# Reading a minibinder's interface with manganese catalase, edit by edit

The starting design was a 74-residue minibinder with two helices lying against a largely helical surface of a manganese catalase from the Terrabacteria group.

Target sequence: MYAKKLQEILGGQFGEISVAMQYLFQGWNARGDERYKDLIMDTGTEELGHVEMISTMIARLLDDAPVNEQEKAAEDPVIGAIMGGMNPHHAIVSGLGAMPENSTGVPWSGGYIVASGNLITDLRANLNAESQGRLQVARLYEMTDDRGVKEMLSLRGIRCIKTNGLLLSRN

Starting design: HRRRFDDDDDDDDDREFRERELREEFQKQLQKQYKRLLKLLEKKDVSIKEVAKFIFSMFDGDIDLIEELLKIIE

Here is the predicted structure of the unmutated complex.
């Protein structure tokens, strides 16, 4: 069930595929100082690493989950509706593996991204997209812990999340 | 003192150094995230809460990066 929500974070409008592709095409389209092109392209390369991490999580969580439970849930029409419209085709044809699509099977679209050639405009669009992605993750977190809801809903810009203050990978 | 966006001389070398530092920082962060991911996935019971917390840190890192890029360019 939560692997379906991870699909939204991978291939949804504000997911990591969108983030990575935005940086890459913005870097390719950027005009002006070539130093900023290199920096944006490196950022896009890092975001491909995030795409890999999310895809690995989806594949690993689905592969380690009992296939019988996934198949049982997909077989029940009521459970299928409760799963938020998850397409049983996703389970049968793809083996529930990671796909470049959102949580309901809609393919990722290049229409999700902005790469106008104006670097400041594009980066501000990226900031908004990343904030939307973070909100979606907060909602996923809400499904698992009511205590975290207050902290996530009190978010202010980048640093308002308590779990962000626990980004030990930055220490 | 350092000139921004209109420099042709020594500032190019300083910017190359700063950009290299940012690249190295990103690669270190990525390696740490992969190690954390592998440890998380080795557990018998991986909770969605732990997964969401990890992904949340990815988006937070992205937001911090964008803000740094905007400071440099603006």
């Amino acid at each position: 069930m939560y692997a379906k929500k991870l699909q939204e974070i991978l291939g949804g409008q504000f997911g990591e595929i969108s983030v990575a592709m935005q940086y890459l095409f913005q870097g390719w389209n950027a005009r002006g100082d070539e130093r900023y092109k290199d920096l944006i392209m490196d950022t896009g390369t890092e975001e491909l690493g995030h795409v890999e991490m999310i895809s690995t999580m989806i594949a690993r969580l689905l592969d380690d989950a009992p296939v019988n439970e996934q198949e049982k849930a997909a077989e029940d029409p009521v459970i299928g509706a409760i799963m938020g419209g998850m397409n049983p085709h996703h389970a049968i044809v793809s083996g529930l593996g990671a796909m470049p699509e959102n949580s309901t099977g809609v393919p990722w679209s290049g229409g999700y991204i902005v790469a106008s050639g104006n670097l400041i405009t594009d980066l501000r669009a990226n900031l908004n997209a990343e904030s939307q992605g973070r909100l979606q993750v907060a909602r996923l977190y809400e499904m698992t812990d009511d205590r975290g809801v207050k902290e996530m809903l009190s978010l202010r810009g980048i640093r308002c999340i308590k779990t962000n203050g626990l980004l030990l990978s930055r220490n | 003192h350092r000139r921004r966006f209109d420099d042709d001389d020594d500032d190019d070398d300083d910017r190359e150094f700063r950009e290299r530092e940012l690249r190295e920082e990103f690669q270190k962060q990525l390696q740490k995230q992969y190690k954390r991911l592998l440890k998380l996935l080795e557990k018998k019971d991986v909770s969605i809460k732990e997964v969401a917390k990890f992904i949340f840190s990815m988006f937070d890192g992205d937001i911090d990066l964008i803000e740094e890029l905007l400071k440099i360019i603006e």

The binder's first helix ran along the target from Arg35 past Met53 to Arg60. Its second helix set Ile55, Phe56 and Phe59 against the target's Val137 and its neighbours, then continued toward the target's Leu127, Leu123 and Ile120. Every structure and outcome here was computed, and no affinity was measured. Each design was compared with the best one up to that point, called the working design.

## 1. p.Val46Leu

The binder edit p.Val46Leu was predicted to be helpful. Val46, in the loop between the helices, had made no steady contact, whereas leucine reached the target's Leu61. The binder's Val51 also met Leu61, and its Lys43 gained a backbone hydrogen bond to the target's Arg60. One extra carbon plausibly helped the loop settle on this hydrophobic spot. This became the working design.

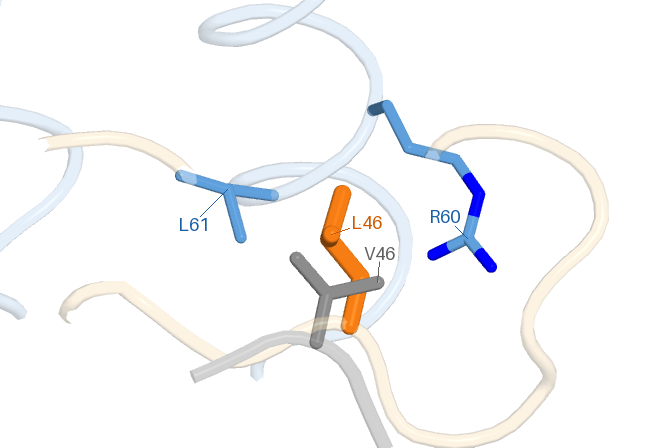
The p.Val46Leu site near the target's Arg60 and Leu61, with the old side chain gray, the new one orange and target residues blue. Here and below, any dashes link polar atoms that lie close in one sampled model; the discussion ignores those that don't recur across predictions.

## 2. p.Glu25Lys/p.Lys53Arg

Together, p.Glu25Lys/p.Lys53Arg were predicted to be harmless but no better. Binder position 25 had no steady contact with either charge. On the second helix, Lys53 had rested against the target's Tyr141 and Met152; arginine gave up Met152 and added a hydrogen bond to Tyr141. That looked like an even trade, and neither edit was kept.

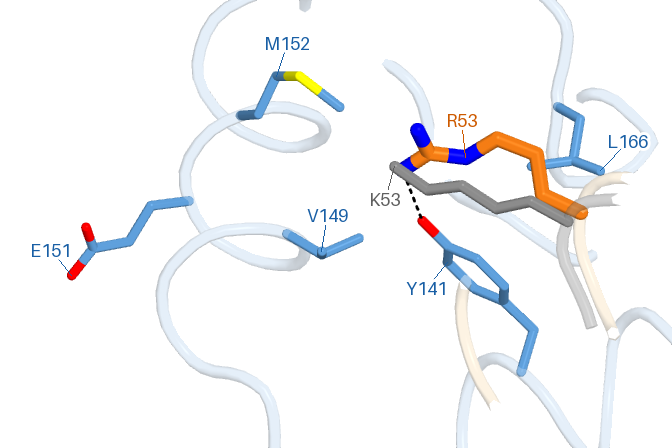
The p.Lys53Arg site, with target residues including Tyr141 and Met152.

## 3. p.Phe59Tyr/p.Glu68Asp

With p.Phe59Tyr/p.Glu68Asp, the design underperformed badly in silico and was dropped. No reliable binding arrangement emerged. The binder's Glu68 had lacked steady contacts, while its Phe59 had nestled among the target's Ile9, Glu16, Glu130, Gly133 and Arg134. An added hydroxyl in that snug site was the likelier problem, though the edits were not separated.

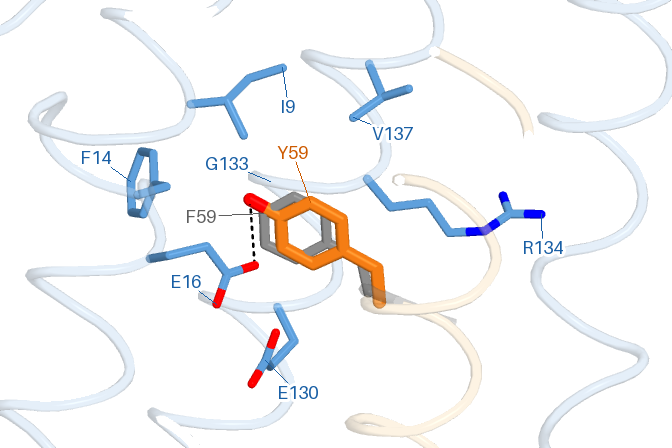
The p.Phe59Tyr site amid the target's Ile9, Glu16, Glu130, Gly133 and Arg134.

## 4. p.Glu25Asp/p.Asp60Tyr

The pair p.Glu25Asp/p.Asp60Tyr was predicted to be very harmful, leaving the binder's placement uncertain. The binder's Asp60 had formed a salt bridge with the target's Arg134, which a bulky, neutral tyrosine could not reproduce. That loss was the natural suspect, although aspartate at the non-contacting position 25 might also have weakened the first helix. Both edits were discarded.

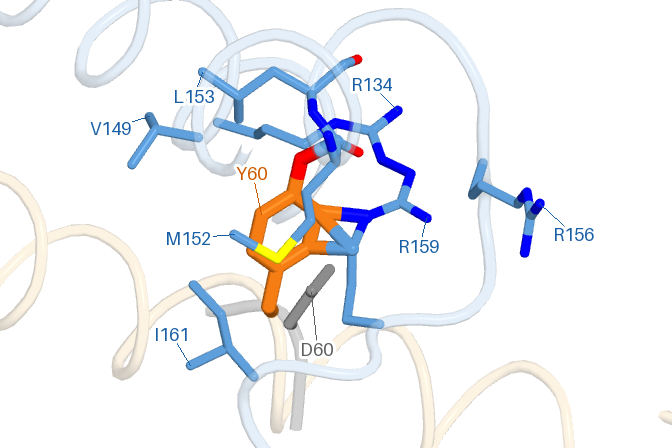
The p.Asp60Tyr site, with target residues including Arg134, Met152 and Arg156.

## 5. p.Tyr34Leu

On its own, p.Tyr34Leu underperformed by a wide margin in silico and was not kept. Tyr34, on the binder's first helix, had lain against the target's Glu52 and Met53 and hydrogen-bonded to Glu52. Leucine offered neither a flat ring nor a hydroxyl. With no dependable model of the new complex, it was unclear which loss mattered more.

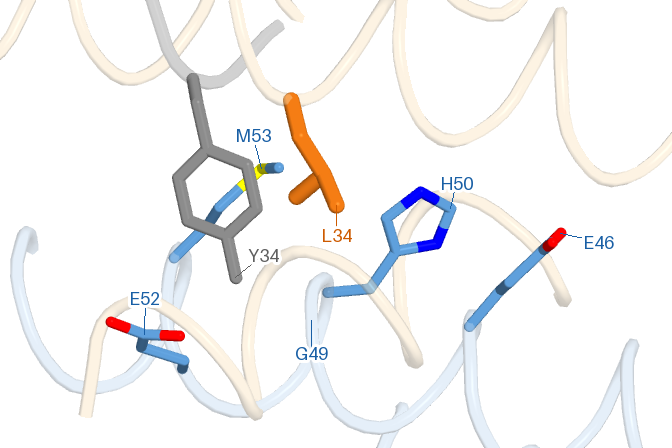
The p.Tyr34Leu variant laid onto the earlier design's pose, near the target's Glu52 and Met53.

## 6. p.Ile73Val

The edit p.Ile73Val was predicted to be harmless. Near the end of the binder's second helix, valine touched the same target residues as isoleucine had: Tyr36, Leu119 and Ile120. The extra methyl group appeared dispensable, but removing it brought no gain, so Ile73 stayed.

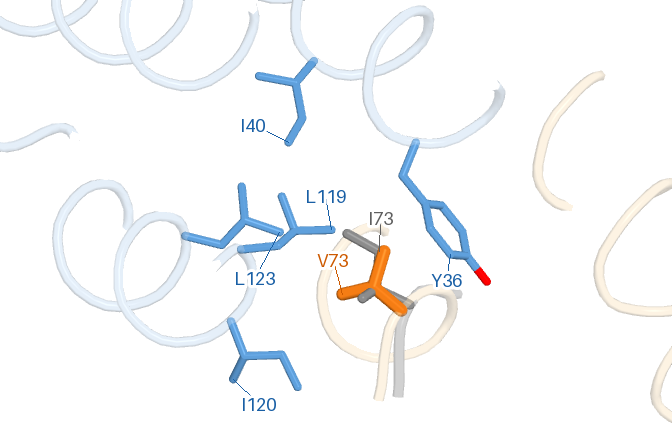
The p.Ile73Val site beside the target's Tyr36, Leu119 and Ile120.

## 7. p.Glu24Asn

Introducing p.Glu24Asn made no real difference in silico. Neither side chain at this first-helix position steadily touched the target, which probably explained why the charge could go. Elsewhere, the binder's Ile48 picked up the target's Leu61 without evident benefit. The working design was unchanged.

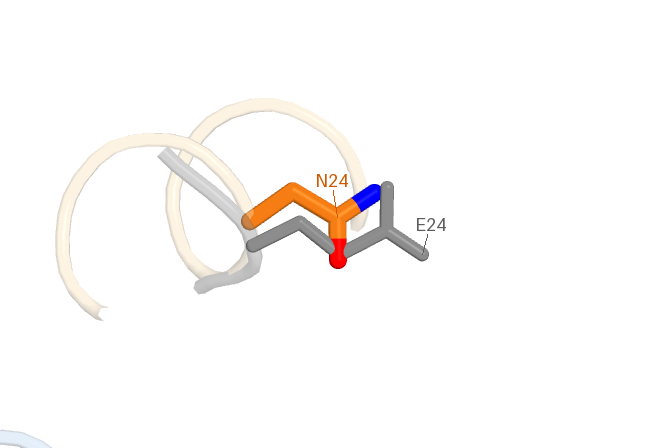
The p.Glu24Asn site, with no target residue close enough to be drawn.

## 8. p.Leu37Tyr/p.Ile66Val

The design carrying p.Leu37Tyr/p.Ile66Val outperformed the working design in silico and replaced it. The binder's Tyr37 preserved leucine's contacts with the target's Met53 and Met57, and added both packing and a hydrogen bond with Thr56. Tyrosine suited a spot where a hydroxyl bordered methionines. On the second helix, the smaller Val66 kept the target's Leu127, gained Leu123 and let go of Tyr23, Asn126 and Glu130. Neither edit could be credited alone.

The binder's Tyr34 also lost its hydrogen bond to the target's Glu52, suggesting that design 5 had suffered more from losing the ring.

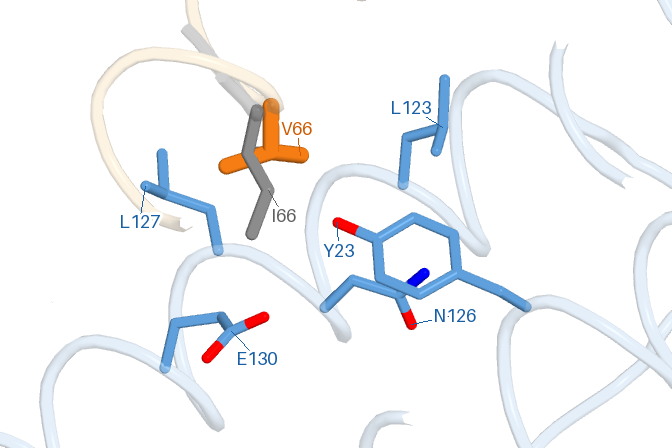
The p.Ile66Val site, with the target's Tyr23, Leu123, Asn126, Leu127 and Glu130.

## 9. p.Met58Val/p.Phe59His

Combining p.Met58Val/p.Phe59His was predicted to be severely harmful, and no convincing complex formed in the model. The binder's Met58 had covered the target's His50, Met53 and Ile54, while Phe59 had reached Ile9 and the target helix bearing Gly133. Shrinking both neighbours, and making one polar, may have removed too much hydrophobic surface at once. The pair was rejected.

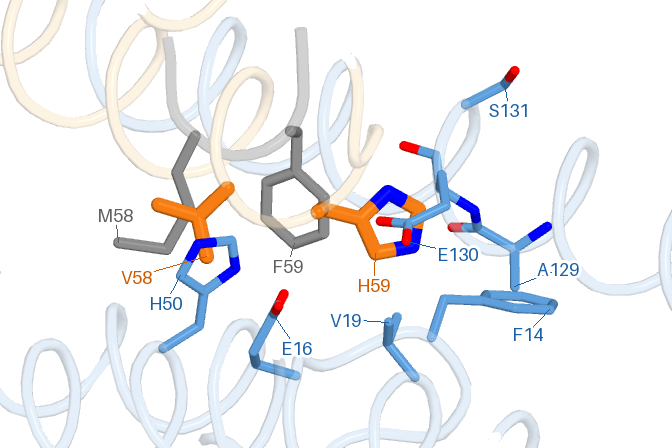
The p.Met58Val/p.Phe59His variant laid onto the earlier design's pose, near the target's Glu16, His50 and Glu130.

## 10. p.Glu19Asp/p.Tyr37Leu/p.Ile48Val/p.Phe59Tyr

In silico, p.Glu19Asp/p.Tyr37Leu/p.Ile48Val/p.Phe59Tyr underperformed heavily and was set aside. The binder's Asp19 held the target's Leu39 but lost Tyr36, and reverting to Leu37 gave up the target's Thr56. The shorter Val48 kept the target's Tyr2 but exchanged Ala3 and Leu61 for Tyr141.

The binder's Tyr59 hydrogen-bonded to the backbone of the target's Phe14 and touched Val137, but no longer met Ile9. A new hydrogen bond thus guaranteed nothing. Sharing this tyrosine with design 3 strengthened the suspicion against it without isolating it.

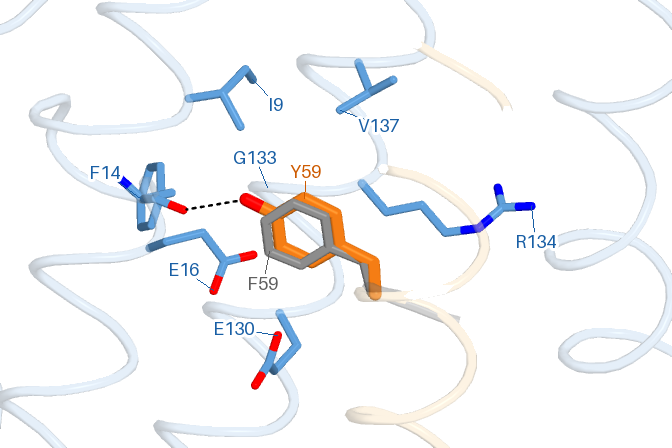
The p.Phe59Tyr site, with target residues including Ile9, Phe14, Gly133 and Val137.

## 11. p.Phe59His

Taken alone, p.Phe59His was predicted to be harmless. The binder's histidine lost the target's Ile9 but stayed against Gly133 and Arg134 and hydrogen-bonded to Glu130. A compact polar ring apparently could compensate for some lost packing. Histidine alone therefore did not explain design 9, which had also carried Val58. With nothing gained, Phe59 remained.

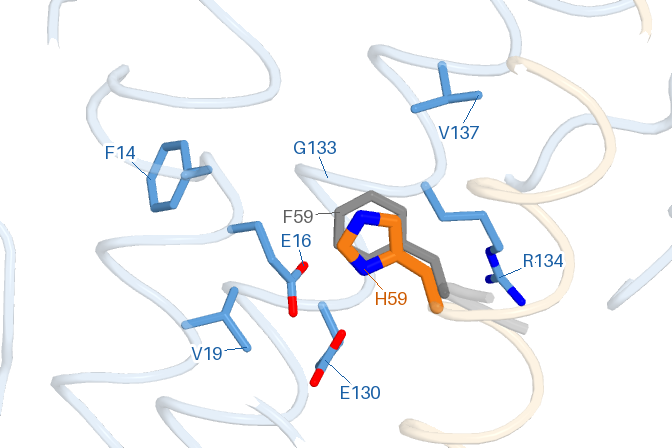
The p.Phe59His site beside the target's Glu130, Gly133 and Arg134.

## 12. p.Glu19Val/p.Leu30Phe/p.Phe56Ile/p.Met58Val

The set p.Glu19Val/p.Leu30Phe/p.Phe56Ile/p.Met58Val was predicted to be helpful and became the working design. On the first helix, Val19 put a nonpolar group against the target's Tyr36 and Leu39 and added Arg35. The binder's Leu30 had touched only the target's Glu46, whereas Phe30 also spread over Gly49, His50 and Met53. Glycine's lack of a side chain plausibly left room for the ring.

On the second helix, Ile56 retained the target's Arg134, Val137 and Ala138 and added Tyr141. Val58 kept only the target's His50. Unlike in design 9, it had Phe59 beside it and Phe30 covering the target's Met53, which may have made its small size affordable. The gain belonged to the set as a whole.

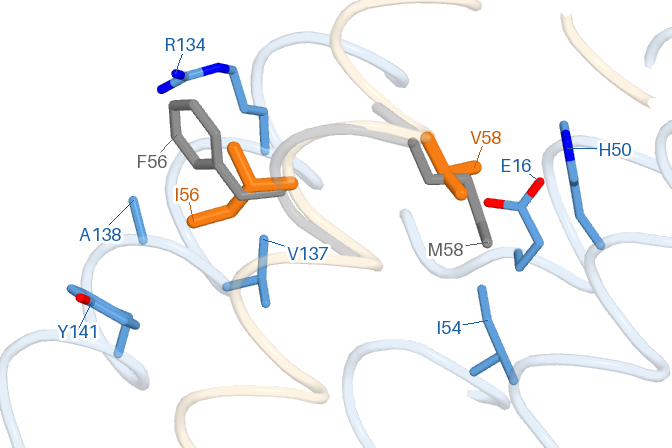
The p.Phe56Ile and p.Met58Val sites, with target residues including His50, Arg134, Val137 and Tyr141.

## 13. p.Ile73Val/p.Glu74Gln

At the binder's C-terminus, p.Ile73Val/p.Glu74Gln performed on a par with the working design in silico. Val73 stayed on the target's Tyr36 and swapped Ile120 for Leu119. Gln74 lost glutamate's salt bridge to the target's Arg124 and merely grazed that area. The binder's Asp60 and Asp64 gained salt bridges to the target's Arg170, possibly offsetting the loss. Neither edit was carried forward.

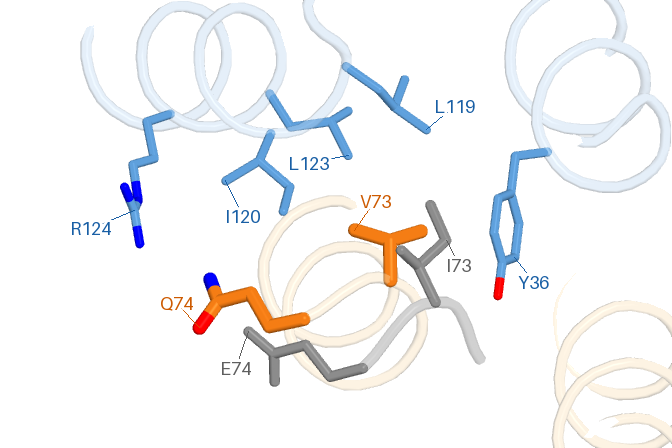
The p.Ile73Val/p.Glu74Gln sites near the target's Tyr36, Leu119, Ile120 and Arg124.

## 14. p.Gln33Glu/p.Leu46Glu/p.Val51Trp/p.Phe59Trp

The prediction for p.Gln33Glu/p.Leu46Glu/p.Val51Trp/p.Phe59Trp was strongly harmful, with no trustworthy placement on the target. The binder's Gln33 had hydrogen-bonded to the target's His50, and Leu46 had leaned on the target's Arg60; both became charged. Tryptophans replaced Val51, which had fitted against the target's Met57 and Leu61, and Phe59 in its close-fitting site. Crowding was a reasonable guess, but no single edit could be blamed, and all were dropped.

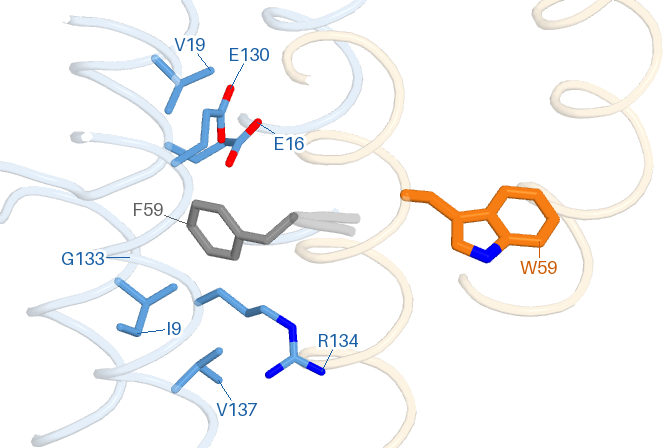
The p.Phe59Trp site, with the variant laid onto the earlier design's pose, near the target's Ile9, Gly133 and Val137.

## 15. p.Asp62Asn/p.Leu70Tyr

The edits p.Asp62Asn/p.Leu70Tyr were predicted to be harmless, without improving matters. The binder's Asp62 had sat close to like charges on the target's Glu16, Glu47 and Glu130; neutral asparagine instead hydrogen-bonded to Glu47 and Glu130. Tyr70 kept leucine's packing on the target's Ile120, Leu123 and Arg124 and added a hydrogen bond to Arg124, while the binder's Glu74 lost its salt bridge there. The contacts did not clearly explain the lack of a gain, and the pair was not adopted.

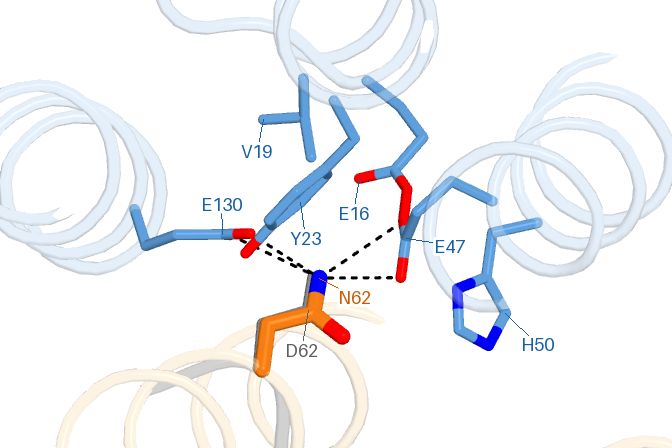
The p.Asp62Asn site among the target's Glu16, Glu47, His50 and Glu130.

## The final design and what the target wants

Design 12 was the best overall, far outperforming the start in silico with a confidently predicted interface. It carried p.Glu19Val/p.Leu30Phe/p.Leu37Tyr/p.Val46Leu/p.Phe56Ile/p.Met58Val/p.Ile66Val.

Final sequence: HRRRFDDDDDDDDDREFRVRELREEFQKQFQKQYKRYLKLLEKKDLSIKEVAKFIISVFDGDIDLVEELLKIIE

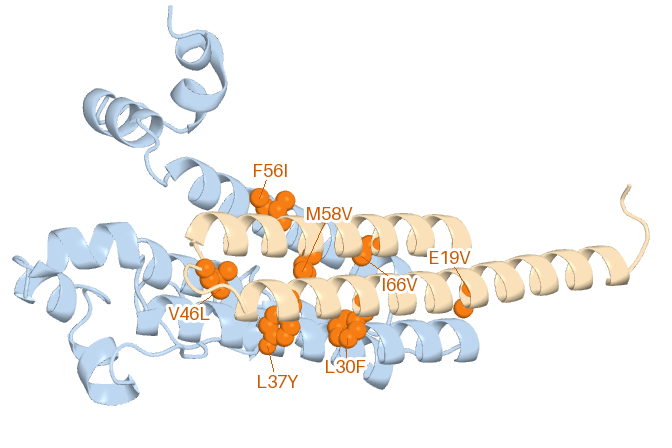
The whole final complex, with the target pale blue, the binder pale orange and side chains that differ from the start as orange spheres.

The predictions favored aromatic rings at binder positions 30, 34 and 37, lining the target helix around Met53, with a hydroxyl at 37 to meet Thr56. Leucine beat valine at loop position 46, near the target's Arg60 and Leu61. Branched hydrophobic residues served at binder position 19, against the target's Tyr36 and Leu39, and at 56 and 66, facing the target's Val137 and Leu127 respectively.

At binder position 59, the predictions favored phenylalanine over the target's Gly133, or histidine with Met58 beside it. An acid at binder position 60, paired with the target's Arg134, appeared worth keeping. Binder positions 24, 53, 62, 70, 73 and 74 tolerated the changes tried.

The clearest things to avoid were leucine at binder position 34 and pairing Val58 with His59. Tyrosine or tryptophan at 59, tyrosine at 60 and tryptophan at 51 also looked risky, though each was tried only alongside other edits.